# Refining an Antibody Against a Transcriptional Repressor

The starting design is an antibody Fv modelled against loops and neighboring helices of a transcriptional repressor from Eubacteriales. Every structure and binding outcome here is predicted rather than measured.

Target: MKAQYQTRQRSELLDFLKEHTGVHFTAAEIQKRLKDTGTSIGTATIYRQLEKLIDEGSVLKYVNGPGTSACFEYLPPEKQEVPEEEFHCKCARCGRLLHIECKELVEIGNHLLEHHHFLMDPRRTVFYGLCDDCQKKTNM

Starting design: VH: QVQLVQSGAEVKKPGASVKVSCKASGYTFTSHTMNWVRQAPGQGLEWMGDIRRGDGKTQYDKKFQGRVTMTRDTSISTAYMELSRLRSDDTAVYYCARLDSGIPPVQNLDVWGQGTTVTVSS VL: DIQMTQSPSFLSASVGDRVTITCRASQGINIYLAWYQQKPEKAPKRLIYAALILESGVPSRFSGSGSGTEFTLTISSLQPEDFATYYCQQSRSKPRTFGQGTKLEIK

Computed backbone of the complex, before any changes:
């Protein structure tokens, strides 16, 4: 009988992530948000539960670069175990994640495979830039 | 070595049910979704459904919805497919096949069981 | 559902021949196509995944090409062990549908 307490904690973590579909969170952000709603889970436990959810295919992990914390996102069932064809654009200023469907980016992926022998993983490919709102703020 | 070993051949009458087992070895059973595919004599391959790696949630092709049940016992690394209300056109070889979980995931079938022949005749 | 249509359904060829089998998807599947080889009374064996990539241990005479809706499996110089039935399968969406198969026989 494996730990039913971890199953409850996994369920609470998963429910939080489902409520915020399309939003990236660090483990620290998840811990804070859960604590704010009355659920206290240690950082090590959150990482262990996230690893289980990643292994199950319910959660994606994004590594943002050297010296930054990984982010996690809920993957809805309709997108599980089918190829990802949405691309992610992340605003470097406000952190907003945009999900885009773009035929030209799919074609770039096909080009990489055919001509450069590189199989691109759209789920791990993130374009960094500025969102429209942050562009409008910058003239000062 | 990764291996899927299926239960032996079955002969059934119309209206009966059959339950085929698929025992996995050589990998972490819950890290790969298990698929079921059948092949009628002289015919092509037909995807029936799958049972998801982590939580065991199932999805079936509409053709089999209501007649098929896919389950598993993770303690013995075994997947099961049960087909009910059998008809003569359910005579086929039934395969279990593992979903590729490589990076990047390509979502097709990298390891197959040897197949289980199910014959439905009066 | 995405329909997969193979052409030809049946092909007769001699050892040493160059053989081409075509697979067409009813809607775009990007590169999410696999090719399987099946010999009589045996389970299918994956040959190619991601439309272009040879599975480990598959001879270099096998090649795949295509993306989107049109795909080709080519055997550059047919060997006796290549007489089998070949299936394509799309993996872009569920159900993960197969083509009807191409039976490759000795002439």
């Amino acid at each position: 009988m494996k730990a039913q307490y971890q199953t409850r904690q996994r369920s609470e973590l998963l429910d939080f992530l489902k409520e915020h579909t399309g939003v990236h969170f660090t483990a620290a952000e998840i811990q804070k948000r859960l604590k704010d709603t009355g659920t206290s889970i240690g950082t090590a436990t959150i990482y262990r539960q996230l690893e289980k959810l990643i292994d199950e295919g319910s959660v994606l992990k994004y590594v943002n670069g050297p010296g930054t914390s990984a982010c996690f996102e809920y993957l809805p069932p309709e997108k599980q175990e089918v190829p990802e064809e949405e691309f992610h654009c992340k605003c470097a200023r406000c952190g907003r994640l945009l999900h885009i469907e773009c035929k030209e980016l799919v074609e770039i992926g096909n080009h990489l495979l055919e001509h450069h022998h590189f199989l691109m993983d759209p789920r791990r490919t993130v374009f960094y830039g500025l969102c429209d709102d942050c562009q409008k703020k910058t003239n000062m | 070595q990764v291996q899927l070993v299926q239960s032996g051949a079955e002969v059934k009458k119309p209206g009966a049910s059959v339950k085929v087992s698929c025992k996995a070895s050589g990998y972490t059973f819950t890290s790969h979704t298990m698929n079921w595919v059948r092949q009628a004599p002289g015919q092509g391959l037909e995807w029936m459904g799958d049972i998801r790696r982590g939580d065991g949630k199932t999805q079936y092709d509409k053709k089999f919805q209501g007649r098929v049940t896919m389950t598993r016992d993770t303690s013995i690394s075994t997947a099961y497919m049960e087909l009910s209300r059998l008809r003569s056109d359910d005579t086929a070889v039934y395969y279990c096949a593992r979903l590729d979980s490589g990076i990047p995931p390509v979502q097709n079938l990298d390891v197959w069981g040897q197949g289980t022949t199910v014959t439905v005749s009066s | 559902d995405i329909q997969m249509t193979q052409s030809p359904s049946f092909l007769s060829a001699s050892v040493g021949d160059r053989v081409t089998i075509t697979c067409r998807a009813s809607q775009g599947i990007n590169i999410y196509l696999a090719w399987y080889q099946q010999k009589p009374e045996k389970a299918p064996k994956r040959l190619i995944y991601a439309a272009l990539i040879l599975e480990s241990g598959v001879p270099s005479r096998f090649s795949g090409s295509g993306s989107g809706t049109e795909f080709t499996l080519t055997i550059s110089s047919l060997q006796p062990e290549d007489f089998a039935t070949y299936y394509c399968q799309q993996s872009r969406s569920k159900p993960r549908t197969f083509g009807q198969g191409t039976k490759l026989e000795i002439k």

Numbering is sequential along each chain. Target Glu81 lies among heavy-chain Thr33, Arg52, Leu99 and Gln107 and light-chain Lys94 and Arg96. Light-chain Tyr32 rests on target Pro83, while light-chain Ile31, Ala50, Leu52 and Ile53 cover a hydrophobic patch formed by target Leu113 and Leu119.

## Round 1

Light-chain Lys94, salt-bridged to target Glu81, undergoes Lys94→Arg. Predicted binding is essentially unchanged, so the starting design remains the current lead. Arginine keeps the bridge and hydrogen-bonds to the target's Gln80 backbone, apparently filling much the same role.

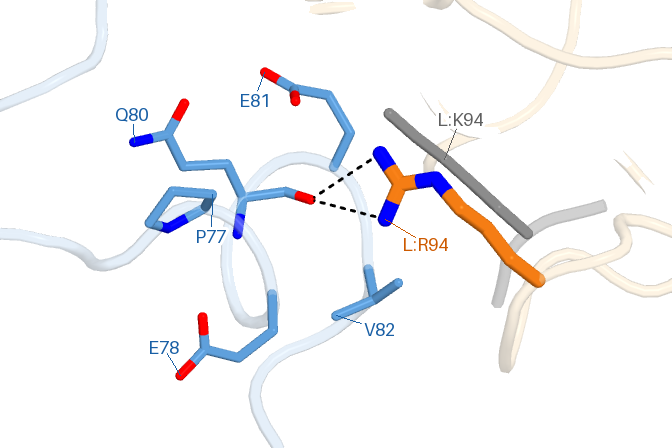
Light-chain Lys94→Arg (old side chain gray, new orange) beside target Gln80 and Glu81 (blue). Throughout, dashed lines are the polar contacts of just the one model drawn; the text counts only contacts that most of the models share.

## Round 2

Heavy-chain Pro105→Tyr replaces a CDR-H3 residue that grazes target Asp121 and Arg123. The prediction holds level, and proline stays. Tyrosine reaches target Leu119 and Pro122, but contacts lost elsewhere with target Glu56, Gln80 and Glu81 may offset this.

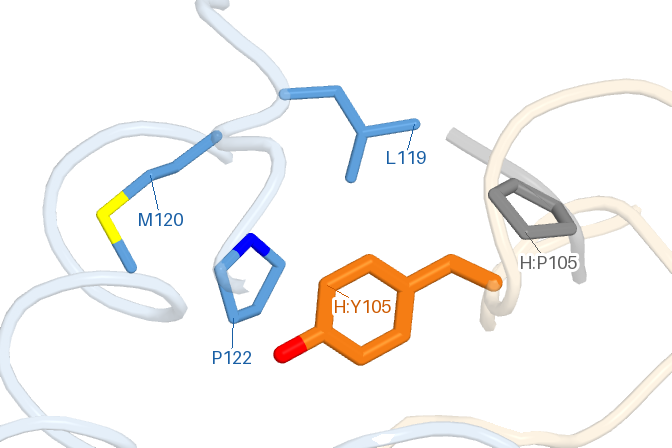
Heavy-chain Pro105→Tyr near target Leu119 and Pro122, with the old binder overlaid on the new pose.

## Round 3

Heavy-chain Pro104 lies against target Leu119 and Asp121. Pro104→Leu makes little predicted difference and is set aside. Leucine finds no lasting contact, but heavy-chain Pro105 now meets target Leu119, perhaps compensating.

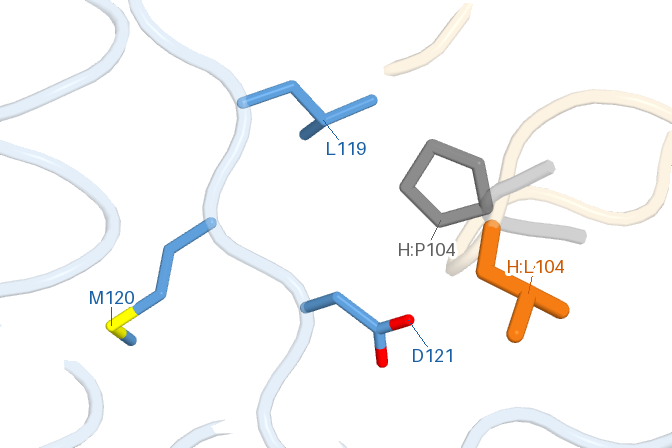
Heavy-chain Pro104→Leu with target Leu119 and Asp121.

## Round 4

Heavy-chain Gln107→Tyr changes the residue lying along target Glu81, Val82 and Pro83. The result is a predicted gain, and this variant becomes the current lead. Tyrosine keeps those partners, and light-chain Arg92 adds contact with target Pro83. A broad, rigid ring plausibly fits this loop better than flexible glutamine.

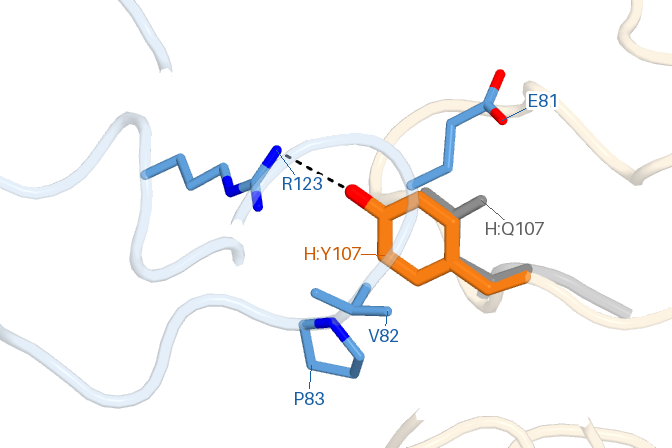
Heavy-chain Gln107→Tyr with target Glu81, Val82, Pro83 and Arg123.

## Round 5

Light-chain Lys94→Arg returns on the new lead, where lysine still pairs with target Glu81. Predicted binding stays about the same, and lysine is retained. Arginine again holds the bridge and bonds to the target's Gln80 backbone, suggesting that this extra bond alone is worth little.

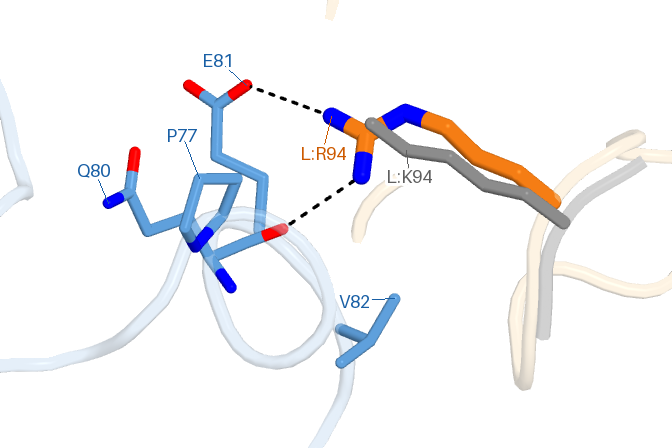
Light-chain Lys94→Arg with target Gln80, Glu81 and Val82.

## Round 6

Light-chain Ser91→Arg enlarges a residue that only brushes target Pro83. A predicted loss follows, so serine stays. Arginine merely skims target Val82 and Pro83, while heavy-chain Arg53 loses its bond to the target's Ile54 backbone. Bulk and charge without a partner may disturb the fit.

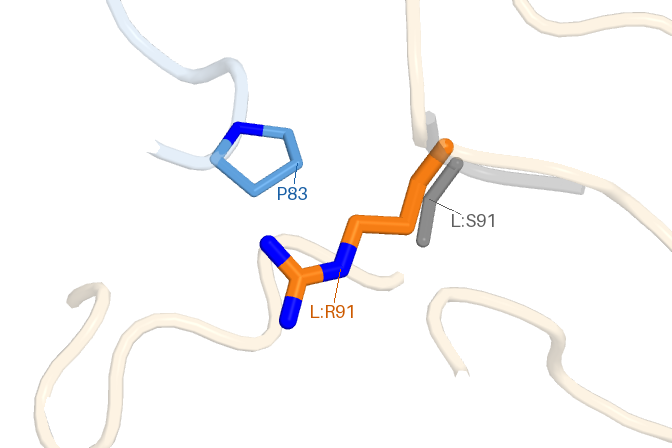
Light-chain Ser91→Arg near target Pro83.

## Round 7

Heavy-chain Arg52 hydrogen-bonds to target Gln80 and leans on Glu81. With Arg52→Gln the prediction hardly moves, and the lead stands. Glutamine scarcely reaches either partner, while heavy-chain Arg53 replaces light-chain Lys94 in bridging to target Glu81. This polar network seems able to rearrange cheaply.

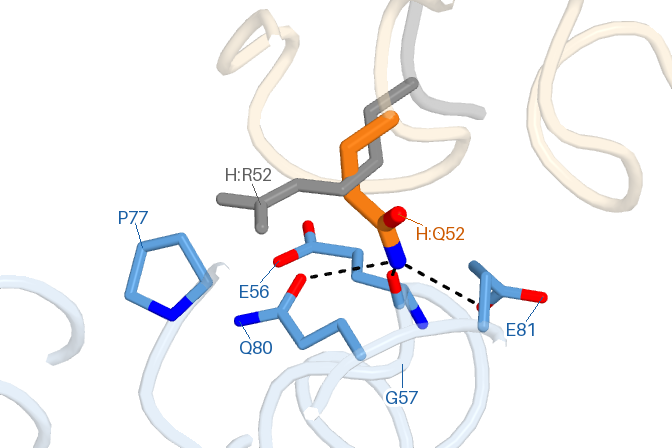
Heavy-chain Arg52→Gln with target Pro77, Gln80 and Glu81.

## Round 8

Light-chain Tyr32→Arg replaces the ring resting on target Pro83. This brings a predicted loss and is dropped. Arginine still meets that proline, but light-chain Arg92 no longer does. Aromatic faces stack well on proline, which probably favors tyrosine here.

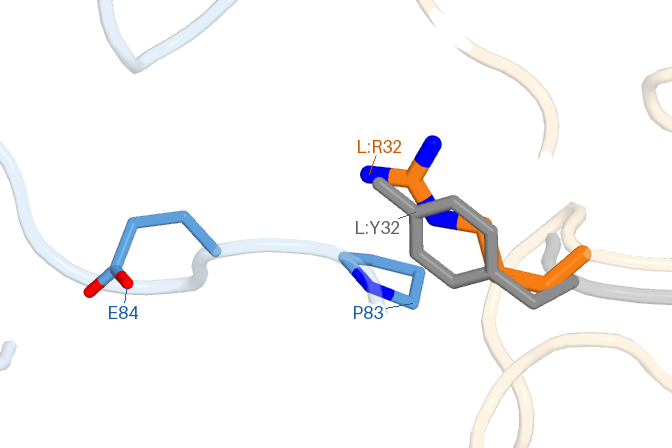
Light-chain Tyr32→Arg with target Pro83 and Glu84.

## Round 9

Heavy-chain Pro104→Leu is combined with light-chain Asn30→Gln, Tyr32→Leu and Ser93→Ile. On the target, the proline contacts Leu119 and Asp121, the asparagine hydrogen-bonds to Asn110, the tyrosine covers Pro83, and the serine grazes Val82.

The predicted loss is large, and all four are discarded. The antibody cannot be placed reliably, so contacts cannot explain the result or single out a substitution.

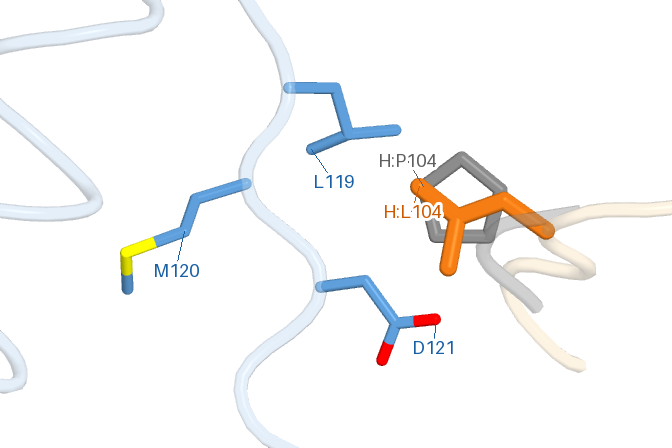
Heavy-chain Pro104→Leu with target Leu119, Met120 and Asp121.

## Round 10

Light-chain Lys94→Gln removes a charge paired with target Glu81. A predicted gain makes this the current lead. Glutamine settles against target Val82, and heavy-chain Arg53 takes up a salt bridge to target Glu81. The benefit may come from adding packing while the glutamate keeps a positive partner.

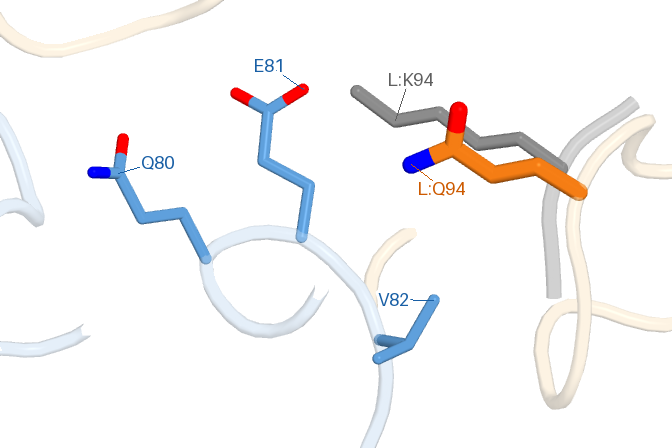
Light-chain Lys94→Gln with target Gln80, Glu81 and Val82.

## Round 11

Light-chain Gln94→Glu makes the residue against target Val82 acidic. No clear predicted change results, and glutamine is kept. Glutamate preserves the packing despite its nearness to target Glu81, suggesting that this position needs no positive charge.

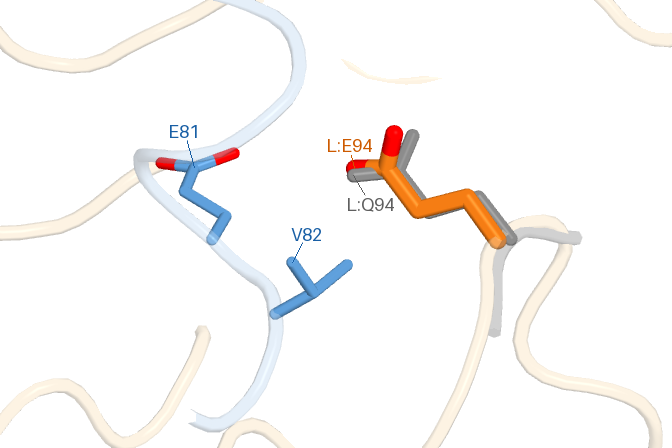
Light-chain Gln94→Glu with target Glu81 and Val82.

## Round 12

Heavy-chain Thr30→Val, Leu99→Tyr and Tyr107→Val accompany light-chain Tyr32→Asn. Beforehand, the threonine brushes target Glu56, the leucine meets target Glu81, and the light-chain tyrosine covers target Pro83. Heavy-chain Tyr107 spans target Glu81 through Pro83 and, in this lead, hydrogen-bonds to target Arg123 and the Gln80 backbone.

The set suffers a large predicted loss and is abandoned. Heavy-chain Val107 retains only target Glu81, which heavy-chain Tyr99 also touches. Light-chain Asn32 still meets target Pro83, and heavy-chain Val30 has no stable partner. Removing both rings from target Pro83 is a plausible cause, though no substitution is isolated.

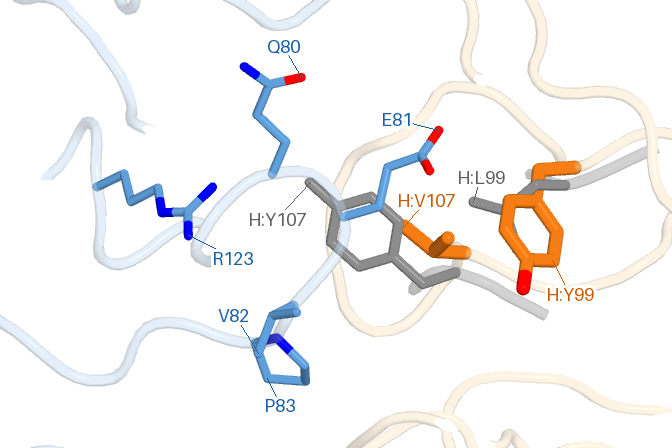
Heavy-chain Tyr107→Val and Leu99→Tyr with target Glu81, Val82 and Pro83.

## Round 13

Heavy-chain Ser101→Thr, Tyr107→Arg and Asn108→Thr join light-chain Gln94→Lys. The serine and asparagine have no consistent target contact, the tyrosine lines the target's Glu81 loop and bonds to Arg123, and the glutamine touches target Val82.

A large predicted loss leaves the lead in place. Neither threonine engages, and light-chain Lys94 takes over the bridge to target Glu81 from heavy-chain Arg53. Heavy-chain Arg107 follows the loop and bonds to its backbone, but sits near target Arg123. Repulsion may contribute, although the effects cannot be separated.

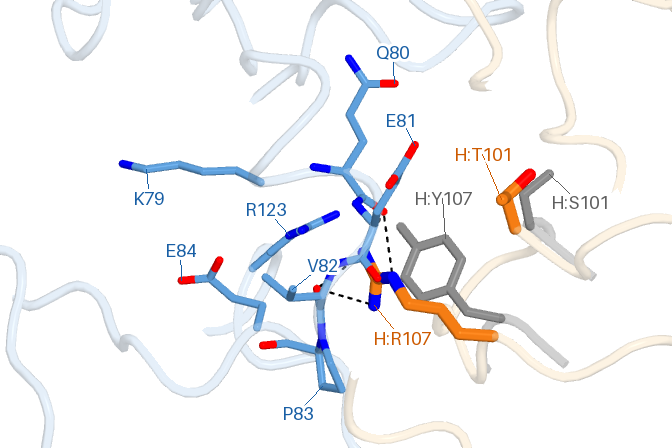
Heavy-chain Tyr107→Arg and Ser101→Thr with target Glu81, Pro83 and Arg123.

## Round 14

Heavy-chain Arg52→Leu and Lys57→Leu come with light-chain Asn30→Ser and Gln94→Arg. In the current lead, the arginine only skims target Pro77, Gln80 and Glu81, and the lysine lacks a steady partner. The asparagine bonds to target Asn110, and the glutamine touches target Val82.

Together they yield a predicted gain and are carried forward. Both leucines meet target Pro77, with heavy-chain Leu52 also against target Gln80. Light-chain Ser30 keeps the bond to target Asn110, while light-chain Arg94 retains target Val82 and bonds to the Glu78 and Gln80 backbone. Hydrophobic cover for the proline may help, but credit belongs to the group.

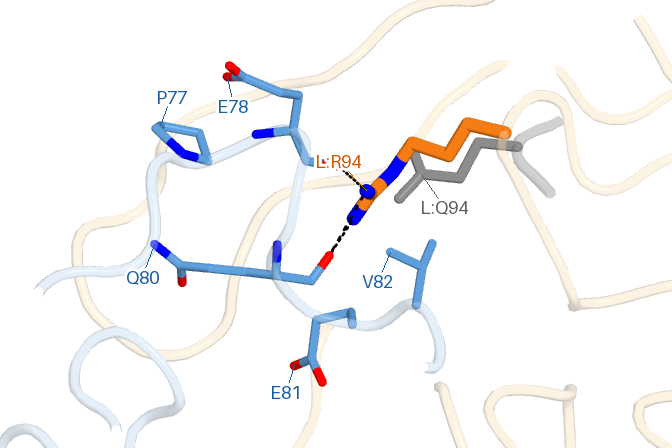
Light-chain Gln94→Arg with target Glu78, Gln80 and Val82.

## The final design and the target's preferences

The best design overall comes from round 14: VH: QVQLVQSGAEVKKPGASVKVSCKASGYTFTSHTMNWVRQAPGQGLEWMGDILRGDGLTQYDKKFQGRVTMTRDTSISTAYMELSRLRSDDTAVYYCARLDSGIPPVYNLDVWGQGTTVTVSS VL: DIQMTQSPSFLSASVGDRVTITCRASQGISIYLAWYQQKPEKAPKRLIYAALILESGVPSRFSGSGSGTEFTLTISSLQPEDFATYYCQQSRSRPRTFGQGTKLEIK

It carries heavy-chain Arg52→Leu, Lys57→Leu and Gln107→Tyr with light-chain Asn30→Ser and Lys94→Arg. Its predicted gain over the start is large, though confidence in the modelled interface is moderate.

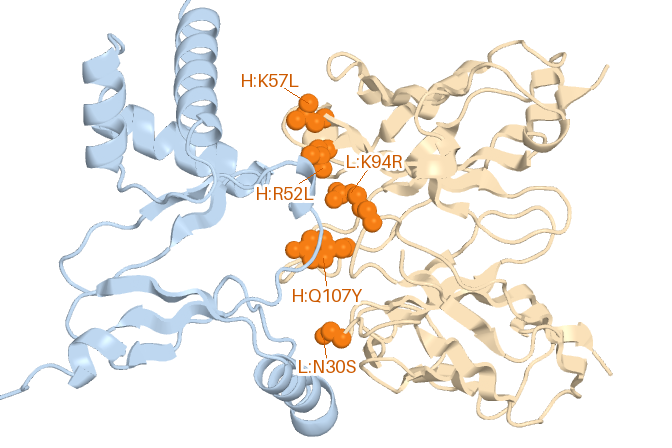
The final complex, with the target pale blue, the binder pale orange and side chains differing from the start as orange spheres.

The predictions favor a binder centered on the target's Glu81–Pro83 loop, with tyrosines at heavy-chain 107 and light-chain 32. Heavy-chain Thr33 and Arg53 and light-chain Arg96 give target Glu81 polar partners, and light-chain Arg92 pairs with target Glu85. At light-chain 94, reaching target Val82 appears more useful than bridging to Glu81. Nonpolar side chains cover the flanks: heavy-chain Leu52 and Leu57 on target Pro77, heavy-chain Pro104 on target Leu119, and light-chain Ile31, Leu52 and Ile53 on target Leu113.

The predictions disfavor arginine at light-chain 32 or 91. Less certainly, because the evidence comes from combined substitutions, they also disfavor a small or positively charged residue at heavy-chain 107.